Mutations in a Nanobody Against an Archaeal HEPN Domain-Containing Protein

The surface covered by this binder was almost entirely helical. It offered a greasy strip of leucines and alanines, an exposed tyrosine and a histidine, bordered by acidic glutamates and a few basic arginines. A binder there needed nonpolar side chains for the strip and well-placed charges for its edges. The target was a HEPN domain-containing protein from Archaea, and the binder was a nanobody of 120 residues. Everything reported here, structures and binding effects alike, was computed; nothing was measured.

Target sequence: MEQARVWVDEAKETLEAGAYRSGLMAVYMGYFHAARAVLFRDGLREKSHICIELYLEDYVRRGRLEEEWTLLFHRLRSARHIDQYSFGAPPTEDEVEYAIGHAEVFINRIERLLRETEDERK

Starting nanobody sequence: QVQLQESGGGLVQPGGSLRLSCTASESFLYIFIIGWYRQISGKERELVARIEIIFGPTDYSDSVKGRFTITRDNTKNTVYLQMNSLKRGDTAVYYCNAILLTDEGVEYIWGQGTQVTVSS

Folding the sequences together gives this model.
């Protein structure tokens, strides 16, 4: 979880510098590391961005996580791919700011998920 | 606590236009998706148009594509639904809806609705 917050702090710095594409990528890395912390807690090591997303979808199917979080993760991952192929305009300052805010609440939500499911594993 | 206020409904002739507004009581910062649903009398509430705040994809029901346009103004915490070429079948109560991502989970916020009537 600490790594996820470091990336969100990086996103805030790049936003202030006007580097909006870099800011959005840093937001995605915050999401990625928060999601990956769930796998690490569950004893899994996975580096594939798609496989991590699918692992969170299992929590959604079990009613432990809202599906909107995996939709946003999918959008962020897709935005990274689309940007490589020059399909979109760069994100605006507001879009990066909103993405940072969503990443902060996602990190907090994942911390709550880990606490809730830790009690069940005991 | 986010509240949504709709405005802009009313009576209009077929072929006419209306612009609906939905203003959030707080910043859009935590809103993931915002848009419009409608309820035609005797039917279930249906999607009209929605916009994802971060990436901006819009989604329209087939019945309104090419006639309705959703836009947003972040400085006013407001989304708009421009409704052109209105038909009698567009008569409904139009509801603003927001999906919020919070520490406690996902919240769904609805406005009170605004009546749109298309009649001669």
């Amino acid at each position: 979880m600490e790594q996820a917050r470091v990336w969100v702090d990086e996103a805030k710095e790049t936003l202030e510098a006007g580097a909006y594409r870099s800011g959005l990528m840093a937001v995605y890395m915050g999401y990625f590391h928060a999601a990956r912390a769930v796998l690490f807690r569950d004893g899994l090591r996975e580096k594939s961005h798609i496989c991590i997303e699918l692992y969170l979808e299992d929590y959604v199917r079990r009613g432990r996580l809202e599906e909107e979080w995996t939709l946003l993760f999918h959008r962020l991952r897709s935005a990274r791919h689309i940007d490589q192929y020059s399909f979109g305009a760069p994100p605006t300052e507001d879009e990066v700011e909103y993405a940072i805010g969503h990443a902060e609440v996602f990190i907090n939500r994942i911390e709550r998920l880990l606490r809730e499911t830790e009690d069940e594993r005991k | 606590q986010v509240q949504l206020q709709e405005s802009g409904g009313g009576l209009v002739q077929p072929g006419g236009s209306l612009r609906l507004s939905c203003t959030a009581s707080e910043s859009f910062l935590y809103i993931f998706i915002i848009g419009w649903y409608r309820q035609i009398s005797g039917k279930e509430r249906e999607l009209v148009a929605r916009i994802e705040i971060i990436f901006g994809p819009t989604d329209y029901s087939d019945s309104v594509k090419g006639r309705f346009t959703i836009t947003r103004d972040n400085t006013k915490n407001t989304v708009y639904l421009q409704m052109n070429s209105l038909k009698r079948g567009d008569t409904a109560v139009y509801y603003c809806n927001a999906i919020l991502l919070t520490d406690e989970g996902v919240e769904y916020i609805w406005g009170q609705g605004t009546q749109v009537t298309v009649s001669s």

Residues were numbered sequentially along each chain, not by an antibody scheme. All three binding loops of the starting nanobody met the target. In the first loop, Phe28 and Leu29 lay against target Tyr98, while Phe32 sat against target Glu68, Leu71 and Leu72. In the second, Glu52 formed a salt bridge with target Arg75, and Ile53, Ile54 and Phe55 covered nonpolar ground. In the third, Leu101 rested on target Trp69 and His102, Asp103 hydrogen-bonded to target Asn108, and Tyr108 hydrogen-bonded to target Glu68. This nanobody was the first template. Each mutant was compared with the current template and replaced it only if it was predicted to bind better.

The first mutant carried p.Ile54Leu, in the second loop. Ile54 had touched target Leu72, Tyr98, Ala99 and His102. Within the binder, the p.Ile54Leu change was predicted to increase affinity for the target, so Leu54 entered the template. Leu54 met target Leu76 and Tyr98, and the backbone of Ile31 gained a hydrogen bond to Tyr98. Yet Phe28 and Asn74 left Tyr98, and Arg72 lost its salt bridge with target Glu95. The contact list alone did not explain the gain.

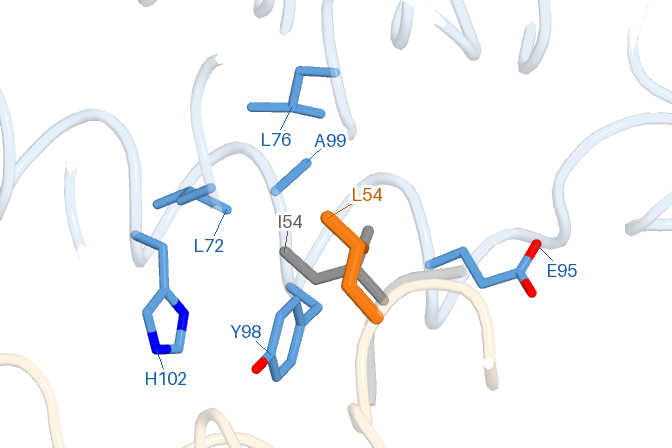
Close-up of p.Ile54Leu, with the old side chain in gray, the new one in orange, and target residues including Leu72, Leu76, Tyr98 and His102 in blue. Here and below, any dashes link polar atoms that lie close in one sampled model; a bond that most other predictions lack is treated as absent in the text.

Next came p.Ile31Thr, in the first loop. Ile31 had contributed a backbone hydrogen bond to target Tyr98. In the presence of p.Ile31Thr, predicted binding to the target appeared diminished, and the template stayed as it was. The backbone of Thr31 bonded to target His102 instead, Tyr30 reached target Val105, and Leu54 gained Ala99. With one bond exchanged for another and two contacts added, the interface gave no clear reason for the loss.

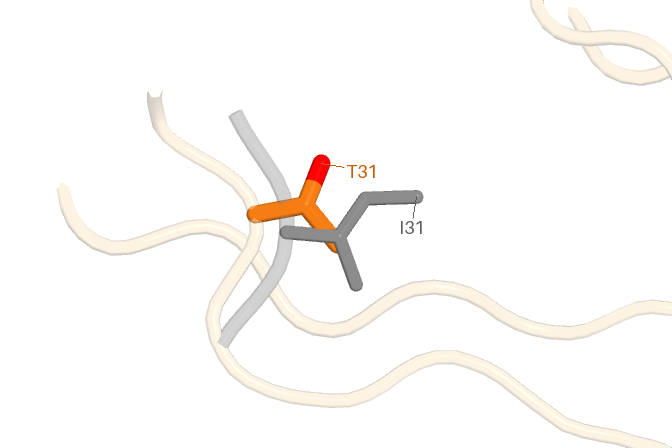
Close-up of p.Ile31Thr, where no target residue was close enough to be drawn.

The next mutant combined p.Ile31Trp + p.Ile53Trp + p.Glu104Gln. Ile31 had made its backbone bond to target Tyr98, Ile53 had lain against the same tyrosine, and Glu104 had made only slight contact with target Arg112. Honestly, by prediction, this mutant looked like a step backward, and it was not carried forward. Both tryptophans kept the Tyr98 contacts of the residues they replaced, and Gln104 gained a backbone hydrogen bond to Arg112. Asp103, however, lost its hydrogen bond to target Asn108. That loss may have contributed, but the three mutations could not be separated.

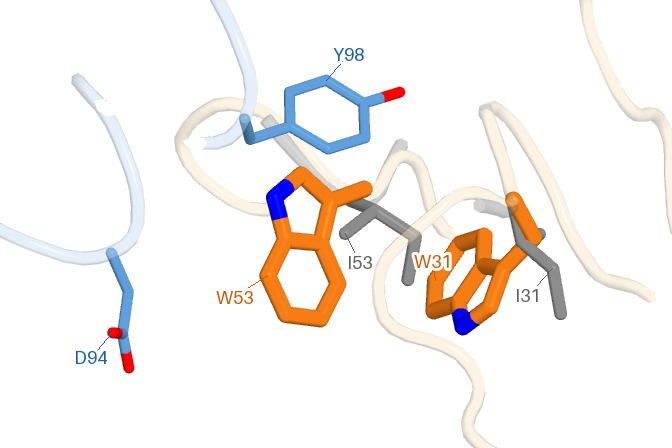
Close-up of p.Ile53Trp and p.Ile31Trp, with target Asp94 and Tyr98.

The pair p.Leu54Ile + p.Tyr108Asp followed. Leu54 had touched target Leu76 and Tyr98, and Tyr108, late in the third loop, had hydrogen-bonded to target Glu68. The complex formed by the target and this mutant was predicted to be looser than with the template, which was kept. Ile54 regained Ala99 and His102 and also met Glu95, while Asp108 had no steady target contact. The missing bond to Glu68 was a plausible part of the cost, though this pair could not show how much belonged to either position.

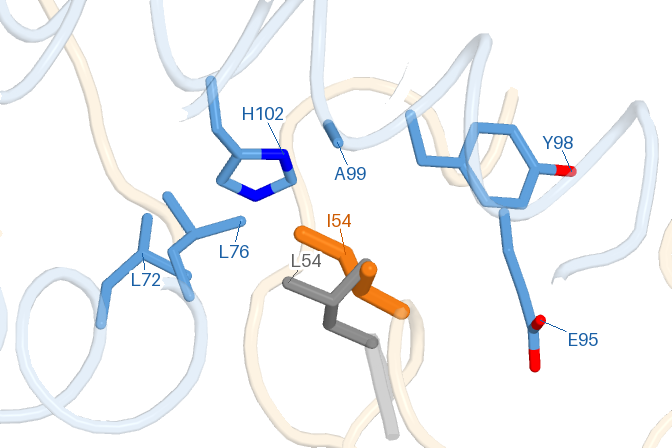
Close-up of p.Leu54Ile, with target Leu72, Leu76, Glu95, Tyr98, Ala99 and His102.

The mutations p.Tyr30Leu + p.Val106Tyr were then tried together. Tyr30 had made only slight contact with target His102, and Val106 had rested against target Glu66 and Glu68. In our computational screen, this mutant was predicted to weaken binding strongly, and the template was unchanged. Tyr106 kept both glutamates and added a hydrogen bond to Glu68. Elsewhere, Leu54 lost Leu76, Leu101 lost His102, and Asp103 lost its hydrogen bond to Asn108. A bulkier residue 106 may have disturbed its neighbors, but either mutation could have been responsible.

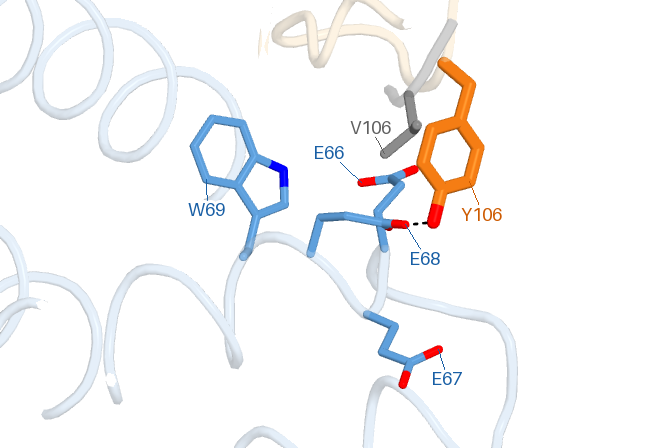
Close-up of p.Val106Tyr, with target Glu66, Glu67, Glu68 and Trp69.

The second loop then received p.Arg50His + p.Glu52Asp + p.Leu54Phe. Arg50 had no steady target contact, Glu52 held the salt bridge to target Arg75, and Leu54 met target Leu76 and Tyr98. As for this triple mutant, it was predicted to bind the target more loosely, and the template stood. Asp52 kept the salt bridge, Phe54 added Glu95 to the old contacts, and Leu101 reached Leu72. The contacts looked no poorer, so they did not explain the drop.

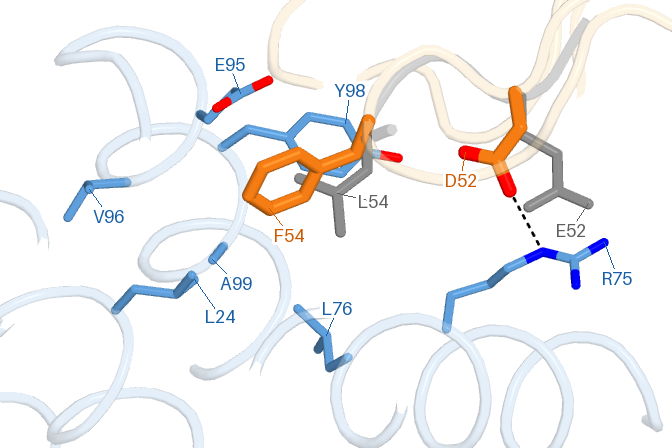
Close-up of p.Leu54Phe and p.Glu52Asp, with target Arg75, Leu76, Glu95 and Tyr98 among the residues drawn.

The next mutant joined p.Leu29Arg + p.Asp103Glu. Leu29 had lain against target Tyr98, and Asp103 had touched and hydrogen-bonded to target Asn108. Within the binder, this pair was predicted to increase affinity for the target, so Arg29 and Glu103 joined Leu54 in the template. Arg29 formed a salt bridge with target Glu97. Glu103 kept its hold on Asn108, reached Val105 and gained a backbone hydrogen bond to Arg112. A positive charge facing an acidic edge was a likely help, though the two mutations were not tested apart.

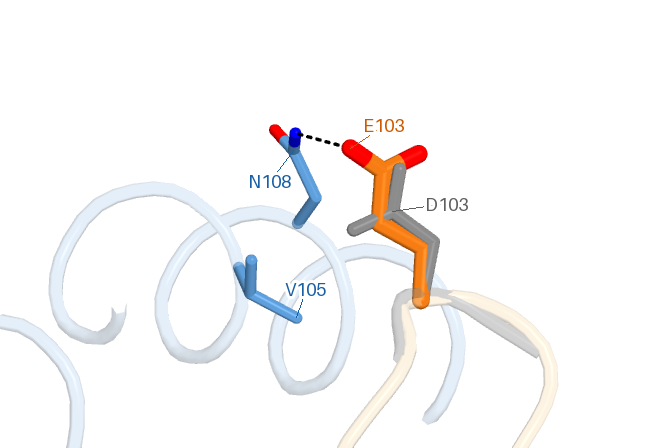
Close-up of p.Asp103Glu, with target Val105 and Asn108.

Against this new template, p.Ile31Thr was tried again. Ile31 still supplied its backbone hydrogen bond to target Tyr98. In the presence of p.Ile31Thr, predicted binding appeared greatly diminished, and Ile31 was retained. Thr31 made only slight contact with target His102, and Glu103 lost its backbone bond to Arg112. Losing two backbone hydrogen bonds was a reasonable explanation here.

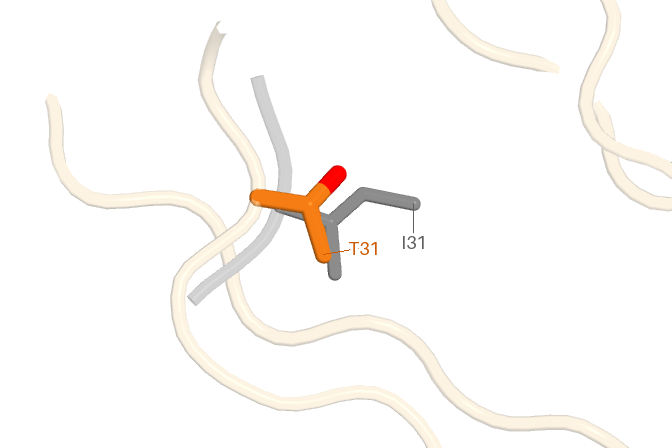
Close-up of p.Ile31Thr in the updated template, where no target residue was close enough to be drawn.

The mutation p.Tyr108Asp was next tested by itself. Tyr108 had hydrogen-bonded to target Glu68. Honestly, the p.Tyr108Asp mutant looked like a large step backward in the predictions, and Tyr108 stayed. Asp108 made no steady contact with the target, although Leu54 gained Ala99. The likely reason was the lost hydrogen bond, perhaps worsened by placing a negative charge near an acidic residue.

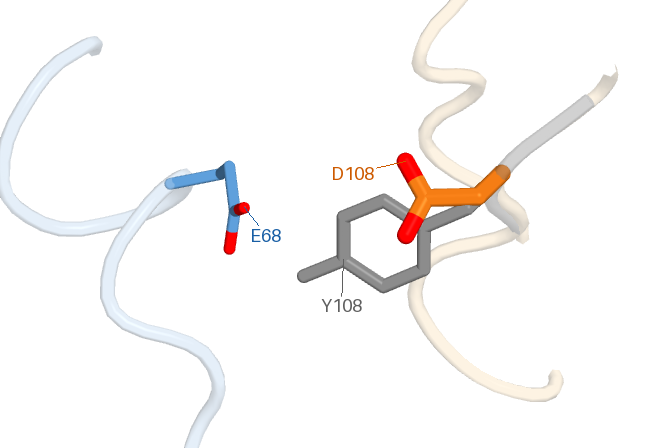
Close-up of p.Tyr108Asp, with target Glu68.

Another single mutation, p.Ile33Ala, trimmed a residue at the end of the first loop. Ile33 had only grazed target Leu71. The complex formed by the target and the binder bearing p.Ile33Ala was predicted to be about as tight as with the template, so Ile33 was kept. Ala33 had no steady contact, while Leu54 picked up Leu72. Since Ile33 had touched so little, its larger side chain probably offered little to lose.

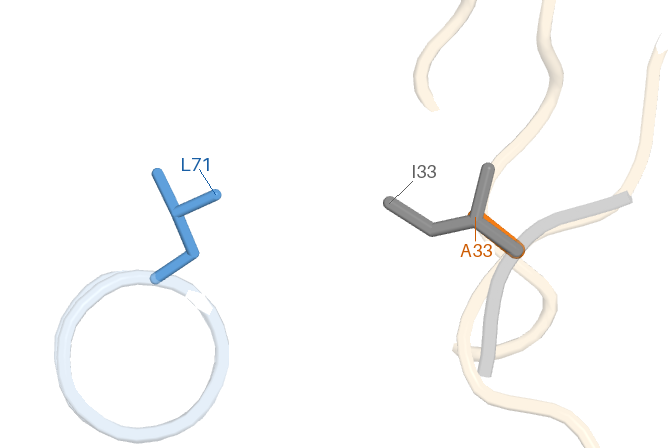
Close-up of p.Ile33Ala, with target Leu71.

The three mutations p.Ile31Thr + p.Ile33Ala + p.Tyr108Asp were then combined. At the outset, Ile31 had its backbone bond to target Tyr98, Ile33 grazed Leu71, and Tyr108 bonded to Glu68. In our computational screen, the combination was predicted to strengthen binding, and all three mutations entered the template. The backbone of Thr31 now bonded to His102, Phe28 returned to Tyr98, and the Arg29 side chain bonded to the backbone of Glu97 and touched Gly101. In exchange, Phe55 left Arg75, Leu101 left Glu68, and Glu103 lost its backbone bond to Arg112. The rearranged first loop may have offset these losses, but no single mutation could be credited.

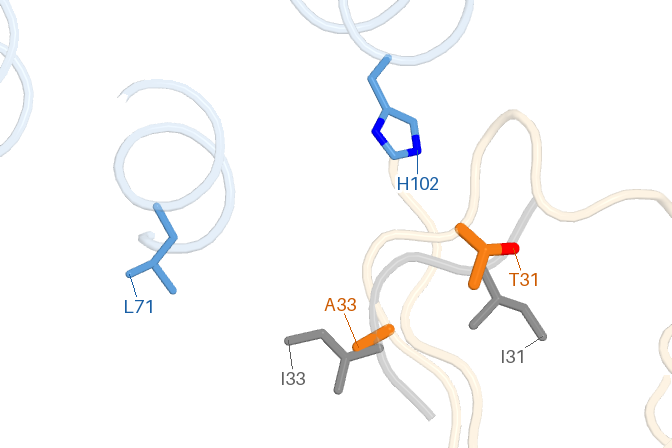
Close-up of p.Ile31Thr and p.Ile33Ala, with target Leu71 and His102.

The mutation p.Phe28His came next, at the start of the first loop. Phe28 had rested against target Tyr98. As for p.Phe28His, this binder was predicted to bind the target much more loosely, and Phe28 remained. His28 had no steady target contact, and Arg29 lost both its bond to the Glu97 backbone and its contact with Gly101. Histidine, smaller and more polar than phenylalanine, was probably a poorer partner for the tyrosine.

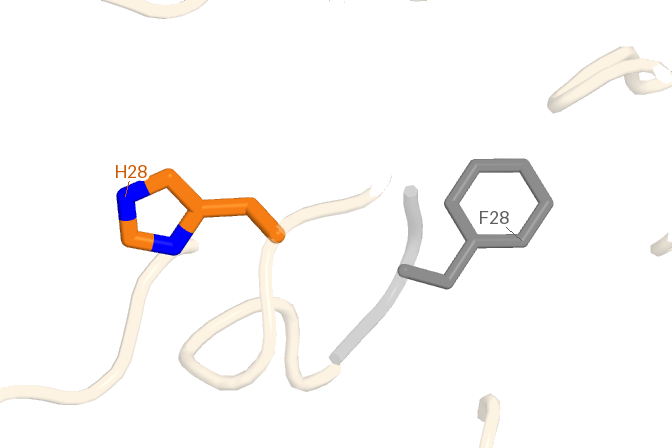
Close-up of p.Phe28His, with the old binder laid onto the new pose and no target residue close enough to be drawn.

In the third loop, p.Leu101Ile + p.Glu103Leu were made together. Leu101 had covered target Trp69, Leu72, His102 and Val105, and Glu103 had lain against Asn108. Within the binder, this pair was predicted to decrease affinity for the target sharply, and it was not adopted. Ile101 kept only Trp69 and His102, Leu103 still touched Asn108, and Glu104 lost Arg112. The reduced nonpolar contact at residue 101 was a likely factor, but the loss of charge at 103 could also have mattered.

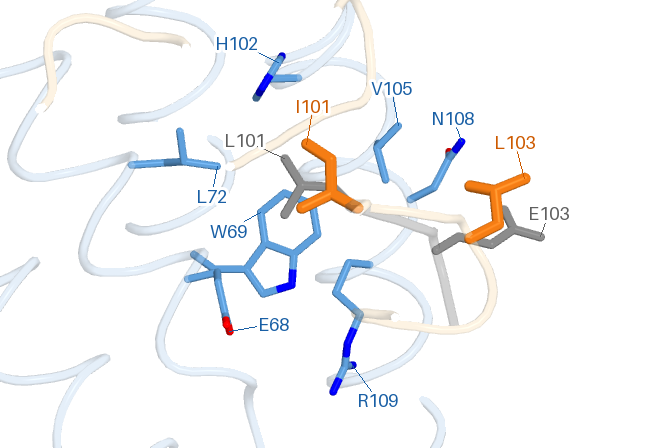
Close-up of p.Leu101Ile and p.Glu103Leu, with target Trp69, Leu72, His102, Val105 and Asn108 among the residues drawn.

The same loop then carried p.Ile99Met + p.Leu101Tyr. Ile99 had touched target Glu68, and Leu101 held its four contacts. In the presence of both mutations, predicted binding appeared diminished, and the template was kept. Met99 still met Glu68. Tyr101 retained all four contacts, touched Glu68 and hydrogen-bonded to that residue's backbone. More contacts did not bring a better prediction, and the interface did not show why.

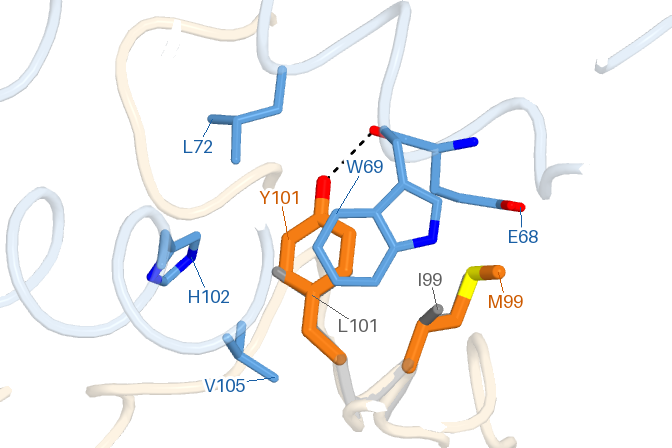
Close-up of p.Leu101Tyr and p.Ile99Met, with target Glu68, Trp69, Leu72, His102 and Val105.

Another mutant combined p.Arg29Ser + p.Thr31Lys + p.Leu101Ile. Arg29 had paired with target Glu97 and Glu104, Thr31 had its backbone bond to His102, and Leu101 covered its nonpolar patch. Honestly, by prediction, this mutant looked like a large step backward, and the template stood. Ser29 and Lys31 kept their backbone bonds to His102, but both salt bridges of Arg29 vanished. Ile101 held Trp69, met Glu68 and lost the other three contacts. The missing positive charge at 29 probably hurt, though its share could not be separated.

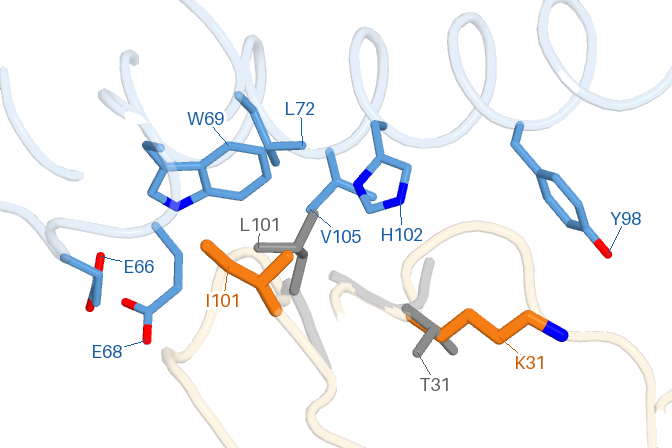
Close-up of p.Leu101Ile and p.Thr31Lys, with target Glu68, Trp69, Leu72, His102 and Val105 among the residues drawn.

The pair p.Tyr30Gly + p.Gly105Ser followed. Tyr30 had lain against target Gly101 and Val105, while Gly105 had only slight contacts with Glu66, Trp69 and Arg109. The complex formed with this mutant was predicted to be looser than with the template, which did not change. Gly30 only brushed His102, and Ser105 only brushed Glu66. Glu103 and Glu104 gained backbone bonds to Arg112, but Leu101 lost Val105. Removing the tyrosine side chain was a plausible cause, with the effect of Ser105 unresolved.

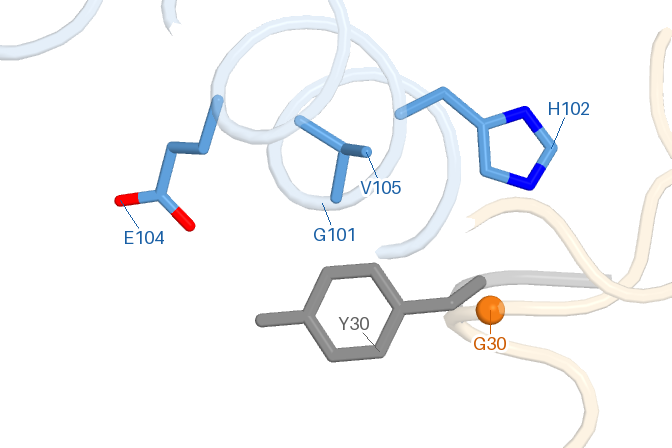
Close-up of p.Tyr30Gly, with target Gly101, His102, Glu104 and Val105.

The pair p.Phe32His + p.Glu103Asp was also tested. Phe32 had covered target Glu68, Leu71 and Leu72, and Glu103 had touched Asn108. In our computational screen, this mutant was predicted to weaken binding, and neither mutation was kept. His32 lost Leu71, and Leu101 lost Val105, even though Asp103 gained a hydrogen bond to Asn108. A more polar ring beside leucines was a plausible disadvantage, but the pair left the cause uncertain.

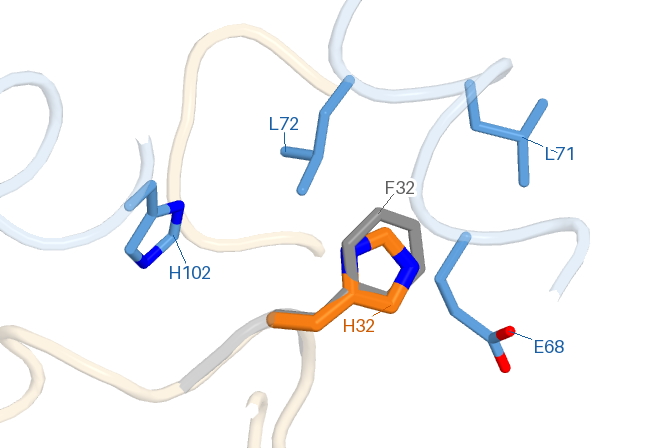
Close-up of p.Phe32His, with target Glu68, Leu71, Leu72 and His102.

The best design overall was therefore the template formed by p.Ile31Thr + p.Ile33Ala + p.Tyr108Asp on top of Leu54, Arg29 and Glu103. It was predicted to bind far better than the starting nanobody.

Final nanobody sequence: QVQLQESGGGLVQPGGSLRLSCTASESFRYTFAIGWYRQISGKERELVARIEILFGPTDYSDSVKGRFTITRDNTKNTVYLQMNSLKRGDTAVYYCNAILLTEEGVEDIWGQGTQVTVSS

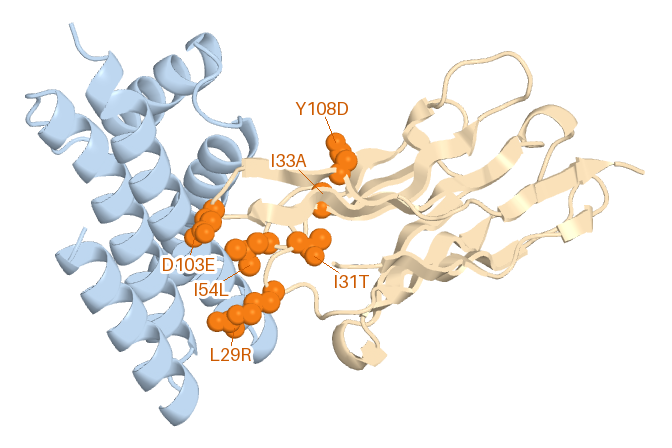
The whole final complex, with the target in pale blue, the binder in pale orange, and the side chains that differ from the start shown as orange spheres.

Taken together, the predictions favored a nonpolar core with charges at its rim. Phe28 against target Tyr98 had the clearest support, because histidine alone there was strongly unfavorable. At position 54, leucine was favored over isoleucine; phenylalanine fared worse only in company. Leucine at 101 suited the patch around target Trp69, Leu72, His102 and Val105, and every mutant that replaced it was predicted to be weaker, although always alongside other mutations. Phe32 beside target Leu71 and Leu72, and Tyr30 beside target Gly101 and Val105, also seemed worth keeping, with the same doubt.

At the rim, a positive side chain at 29 suited target Glu97 and Glu104, and glutamate at 103 suited the region of target Asn108; neither was tested alone. Position 33 tolerated alanine. Positions 31 and 108 depended on context: threonine and aspartate were each unfavorable alone, yet were accepted together with Ala33. The predictions advised against polar replacements for Phe28, against giving up the charge at 29, and against judging a mutation by its number of contacts alone.